Engineer: The target is a bacterial NUDIX hydrolase: MAGFNLRVYGLVINEQQEILLSDERRSGISFTKFPGGGVNENEGILDALHREFREELGSDILSSSFFYFNDFYQNSAFRKEDSLVVFYYLVKIKSDFQLPKGDDLPLGSNDPSDFERFRWVPLKGFMEELLTFPLDREAMKKLIAFHLQ

The starting nanobody, numbered sequentially along its chain, is: QVQLVESGGGLVQAGGSLTLSCVASGRTSDLVIMGWFRQAPGKEREFVAAISLVNGSTNYADSVKGRFTISRDDAKNTVYLQMNSLKPEETAVYYCAAISLRGSGRGFEAYQYWGQGTQVTVSS

Analyst: All structures and binding effects here are predicted by computation, not measured.

Engineer: The first candidate is R27Q+T28W+L101I. In the nanobody's CDR1, R27 grazes target F4 and N5, and T28 grazes target F78 and R79. L101, in CDR3, rests against target R7.

Analyst: It is predicted to bind more weakly. I101 reaches target R7, K33 and F133, but Q27 only skims target R79, and W28 finds no stable partner. The tryptophan may be too bulky, though no mutation is isolated.

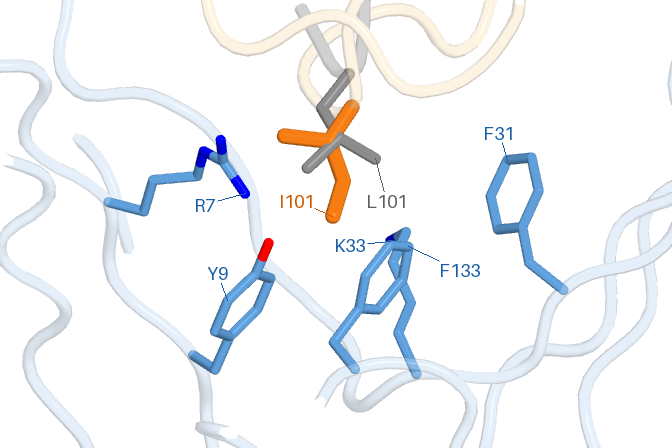
L101I beside target R7, K33 and F133, with the old side chain gray, the new one orange and target residues blue. Dashes in these pictures mark polar contacts in a single prediction; only those that persist from model to model count as bonds in the text.

Engineer: What about R27G+I33P+S57N? Besides R27, this replaces CDR1's I33, which lies against target R26 and I29, and CDR2's S57, which brushes target I29.

Analyst: Predicted binding is greatly diminished, with no reliable binding mode. Glycine adds flexibility and proline removes a backbone hydrogen-bond donor, so either could unsettle CDR1.

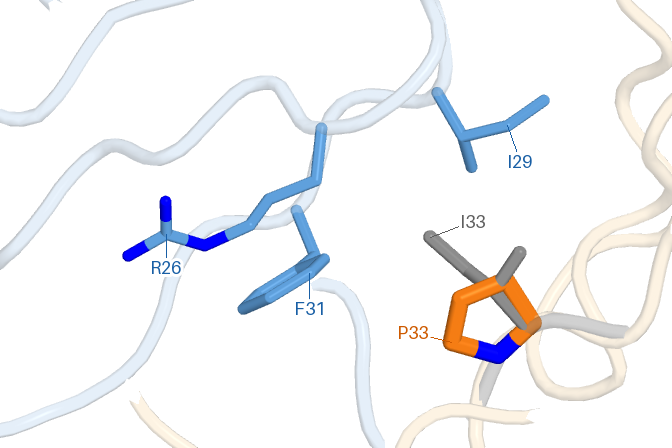
I33P laid onto the parent's pose, near target R26, I29 and F31.

Engineer: Take S29R+V54Y+N59D. S29 hydrogen-bonds to target N5 and, through its backbone, target R7. In CDR2, V54 contacts target F133, while N59 hydrogen-bonds to target S27's backbone.

Analyst: This candidate is predicted to bind far more weakly, and its placement is uncertain. Two larger side chains and a new negative charge arrive together, so crowding or disrupted hydrogen bonding could be responsible.

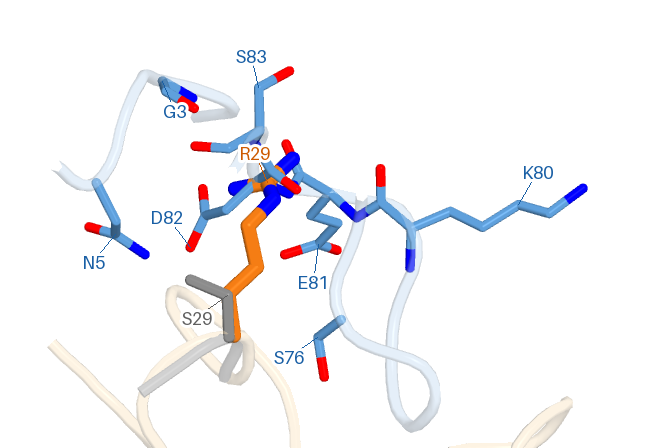
S29R laid onto the parent's pose, near target N5 and D82.

Engineer: And V32I alone? This CDR1 valine lightly touches target F31 and F133.

Analyst: It is predicted to diminish binding. I32 sits more snugly against both rings, and nanobody G26 gains a backbone hydrogen bond to target R79, but nanobody S29 loses its bond to target R7. The extra carbon may shift the loop unfavorably.

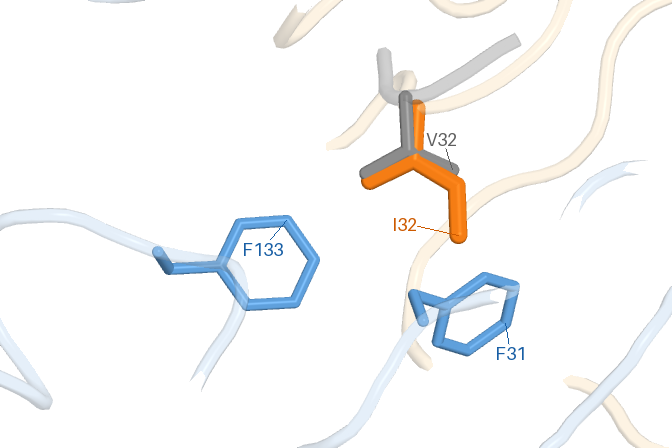
V32I beside target F31 and F133.

Engineer: How does D30S+L53P+F108V fare? CDR1's D30 forms a salt bridge with target R7, CDR2's L53 leans on target F78, and CDR3's F108 has no lasting target contact.

Analyst: It is predicted to bind more weakly, without a dependable pose. Serine cannot supply the salt bridge's negative charge, and proline might distort CDR2.

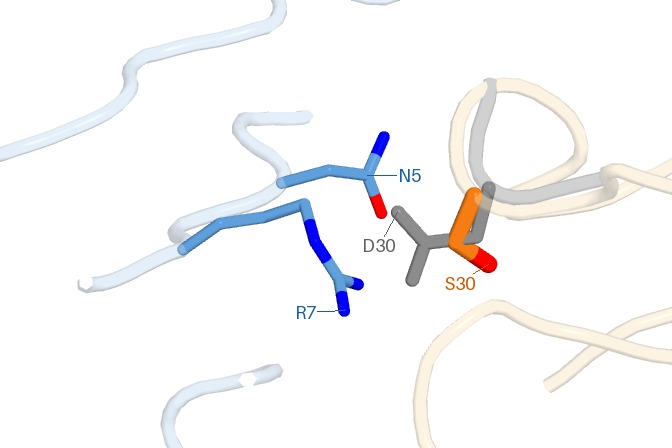
D30S near target N5 and R7.

Engineer: What happens with L101M, changing the leucine that rests on target R7?

Analyst: Weaker binding is predicted. M101 still lies against target R7, so the contacts offer no clear explanation.

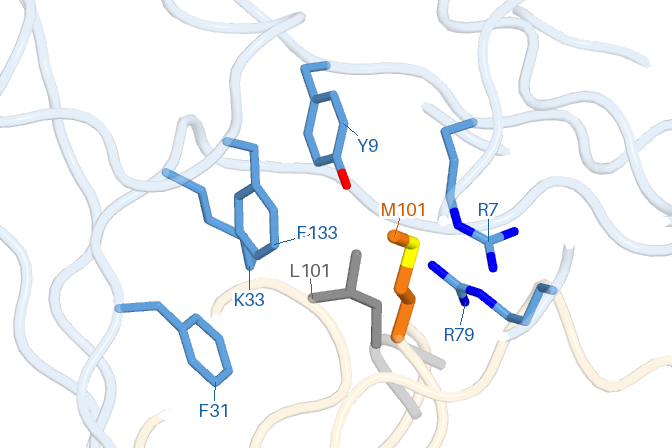
L101M with target R7, K33 and F133.

Engineer: Consider G26E. This CDR1 glycine just brushes target R79.

Analyst: The mutation is predicted to diminish binding. E26 makes no persistent target contact, and nanobody R27 settles against target R79 instead. No salt bridge appears, and the loop may prefer glycine's backbone freedom.

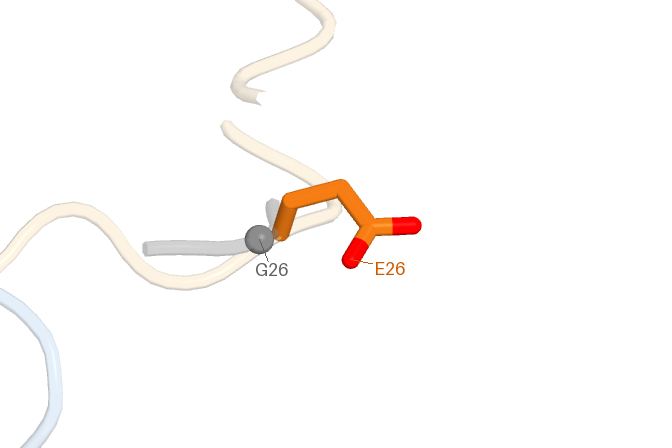
G26E, with the parent laid onto the new pose and no target residue close enough to draw.

Engineer: What of G26Y+N59T+Y111F? G26 skims target R79, N59 lies against target S27 and G28 while bonding to the former's backbone, and CDR3's Y111 hydrogen-bonds to that same serine.

Analyst: The candidate is predicted to bind much more weakly, and no convincing complex emerges. Phenylalanine lacks the hydroxyl and threonine has a shorter reach than asparagine, so both bonds to target S27 may suffer. Replacing the glycine could also contribute.

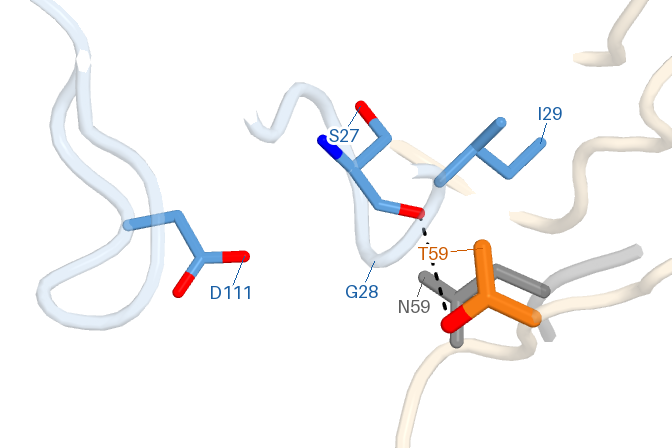
N59T near target S27, G28 and I29.

Engineer: Next is R27H+T58V+F108Y. R27 grazes target F4 and N5, while CDR2's T58 and CDR3's F108 make no stable target contacts.

Analyst: Predicted binding is about unchanged, so the parent sequence stays. H27 brushes target R79, Y108 skims target G108 and N110, and V58 remains unengaged. Nanobody G26 gains a backbone bond to target R79. The mutated positions seem peripheral enough to tolerate these substitutions.

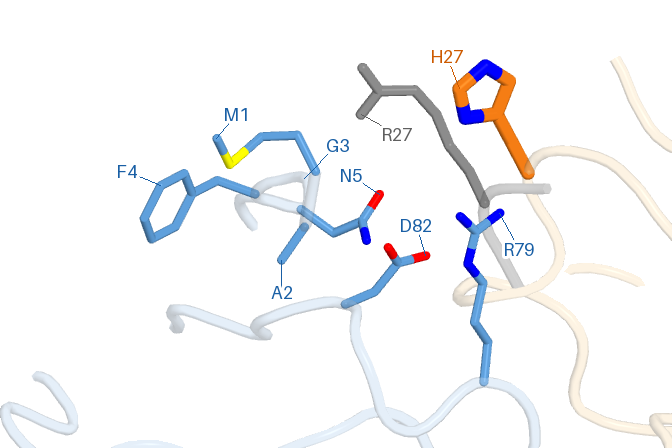
R27H near target F4, N5 and R79.

Engineer: And R106T? This CDR3 arginine makes only glancing contact with target D103 and P106.

Analyst: It is predicted to diminish binding sharply, leaving no trustworthy pose. Such light contacts hardly explain that, but the long, positive side chain may be attracted to target D103 in a way threonine cannot match.

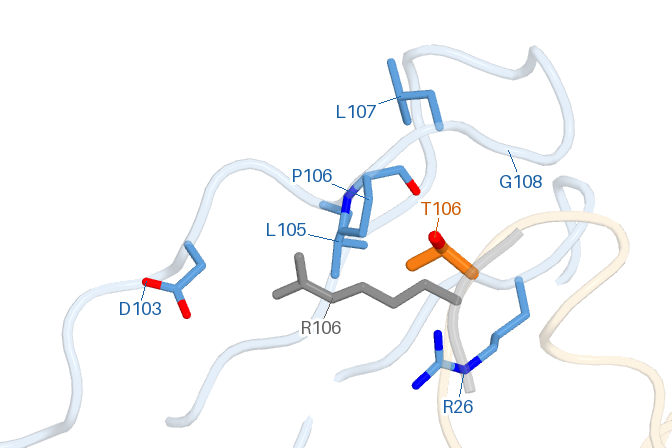
R106T laid onto the parent's pose, near target D103 and P106.

Engineer: How about T28S+S29A+V32I? T28 grazes target F78 and R79, S29 bonds to target N5 and R7, and V32 skims target F31 and F133.

Analyst: This is predicted to bind more tightly and becomes the parent sequence. S28 takes over bonding to target N5, A29 makes only light contacts, and I32 presses on target F31. Nanobody D30 now rests on target N5, nanobody L31 on target F78, and nanobody G26 bonds to target R79. Since V32I alone was unfavorable, the smaller residues at 28 and 29 may let CDR1 settle differently.

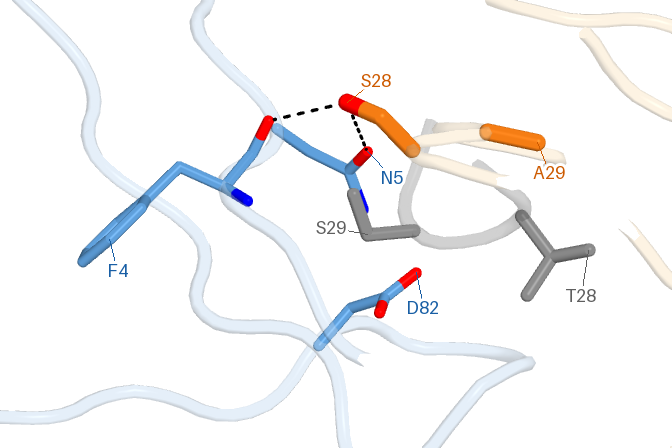
T28S and S29A near target F4, N5 and D82, with the previous parent laid onto the new pose.

Engineer: What does L31I do? In the new parent sequence, this CDR1 leucine lies against target F78.

Analyst: It is predicted to boost binding and is carried forward. I31 keeps that contact, while nanobody S28 gains contact with target D82 and nanobody L53 with target A77. Framework N77 leaves target F78. Isoleucine branches closer to the backbone, which may adjust the fit around the ring while staying hydrophobic.

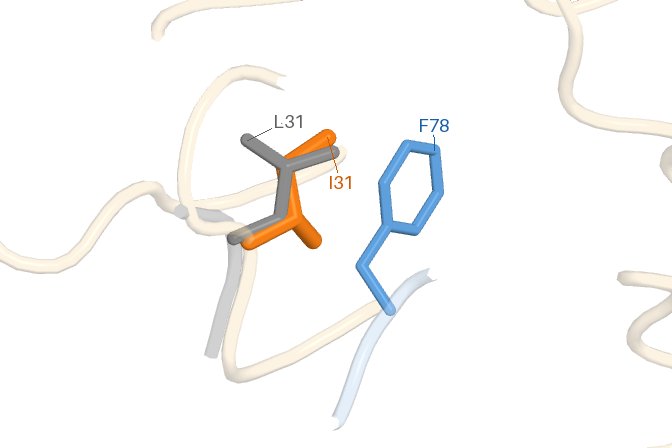
L31I beside target F78.

Engineer: Consider S52G+L101M+A110S. CDR2's S52 brushes target I29. In CDR3, L101 now contacts target R7 and K33, and A110 grazes target R26.

Analyst: Tighter binding is predicted, and all three mutations join the parent sequence. M101 extends to target G37 and F133 while keeping the leucine's partners. G52 and S110 still touch only lightly, but nanobody A50 now meets target I29, and nanobody S28 loses its packing against target D82. Flexible methionine may fill this site better in its changed surroundings, but it was unfavorable alone earlier, so credit belongs to the combination.

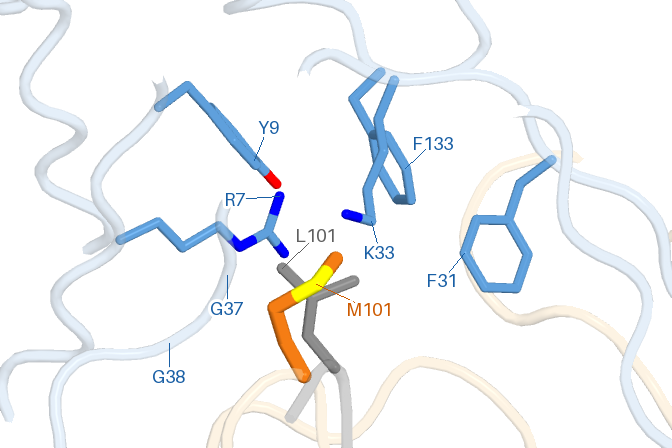
L101M among target R7, K33, G37 and F133.

Engineer: What about D30M+I33V+Y111F? D30 bonds to target N5 and pairs with target R7, I33 rests on target R26 and I29, and Y111 bonds to target S27.

Analyst: It is predicted to bind far more weakly, with no credible placement. A charge, a methyl group and a hydroxyl all disappear from established contacts, and any of those losses could matter.

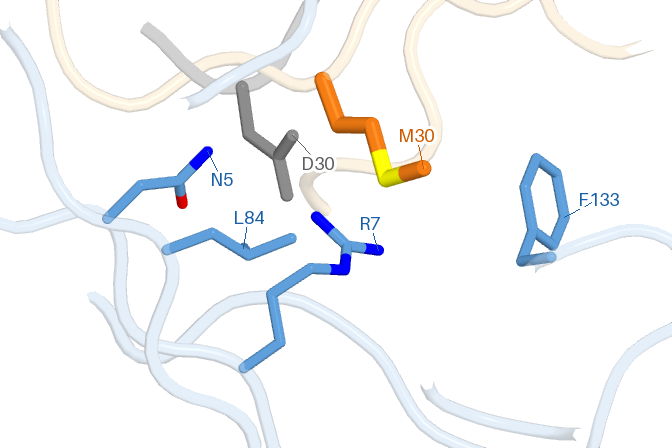
D30M near target N5 and R7.

Engineer: And D30A+R102T+F108H? D30 holds target N5 and R7, CDR3's R102 lies against target G38, and F108 has no regular target partner.

Analyst: This is predicted to diminish binding greatly. A30 touches target R7 without a salt bridge, T102 still meets target G38, and H108 stays unengaged. Nanobody S28, A50 and M101 lose contact with target G3, I29 and G37, respectively. The missing charge pair is a plausible cause, though D30 is never mutated alone.

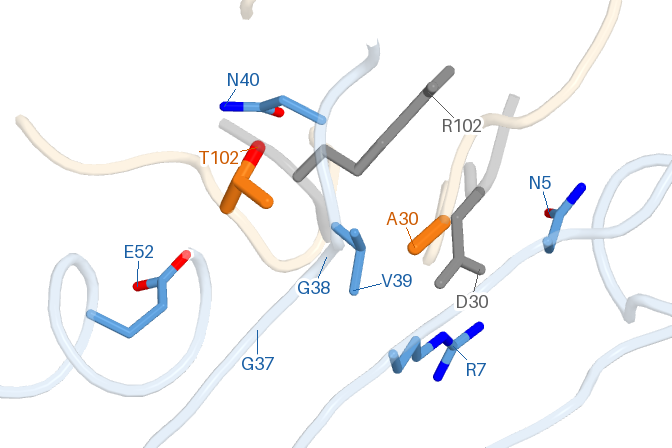
D30A and R102T near target N5, R7 and G38.

Engineer: Which design comes out best overall?

Analyst: The one carrying T28S+S29A+L31I+V32I+S52G+L101M+A110S, which is predicted to bind far more tightly than the starting nanobody: QVQLVESGGGLVQAGGSLTLSCVASGRSADIIIMGWFRQAPGKEREFVAAIGLVNGSTNYADSVKGRFTISRDDAKNTVYLQMNSLKPEETAVYYCAAISMRGSGRGFESYQYWGQGTQVTVSS

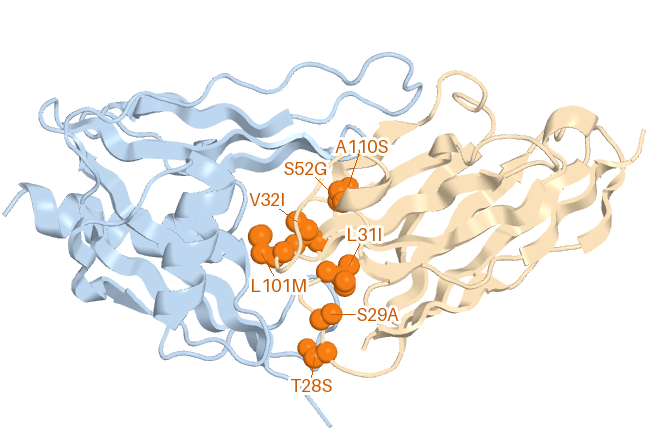
The final complex, with the target pale blue, the nanobody pale orange and the changed side chains as orange spheres.

Engineer: So what does this target want from a binder?

Analyst: The predictions favor an acidic nanobody residue at 30 for target R7, and arginine at 106, which forms a salt bridge with target D103 in the final model. They favor hydrogen-bonding side chains at nanobody 59 and 111 for target S27, and small residues at 28 and 29, with serine at 28 bonding to target N5 and D82.

Hydrophobic side chains carry much of the rest: nanobody I31 and L53 on target F78, I32 on target F31, I33 on target R26 and I29, and V54 and M101 on target F133. I32 and M101 are favored only in combination with other mutations.

The predictions argue against G26E and R106T individually. With less certainty, since these come in groups, they also disfavor removing nanobody D30's charge or Y111's hydroxyl, adding bulk at 28 or 29, and putting proline at 33 or 53.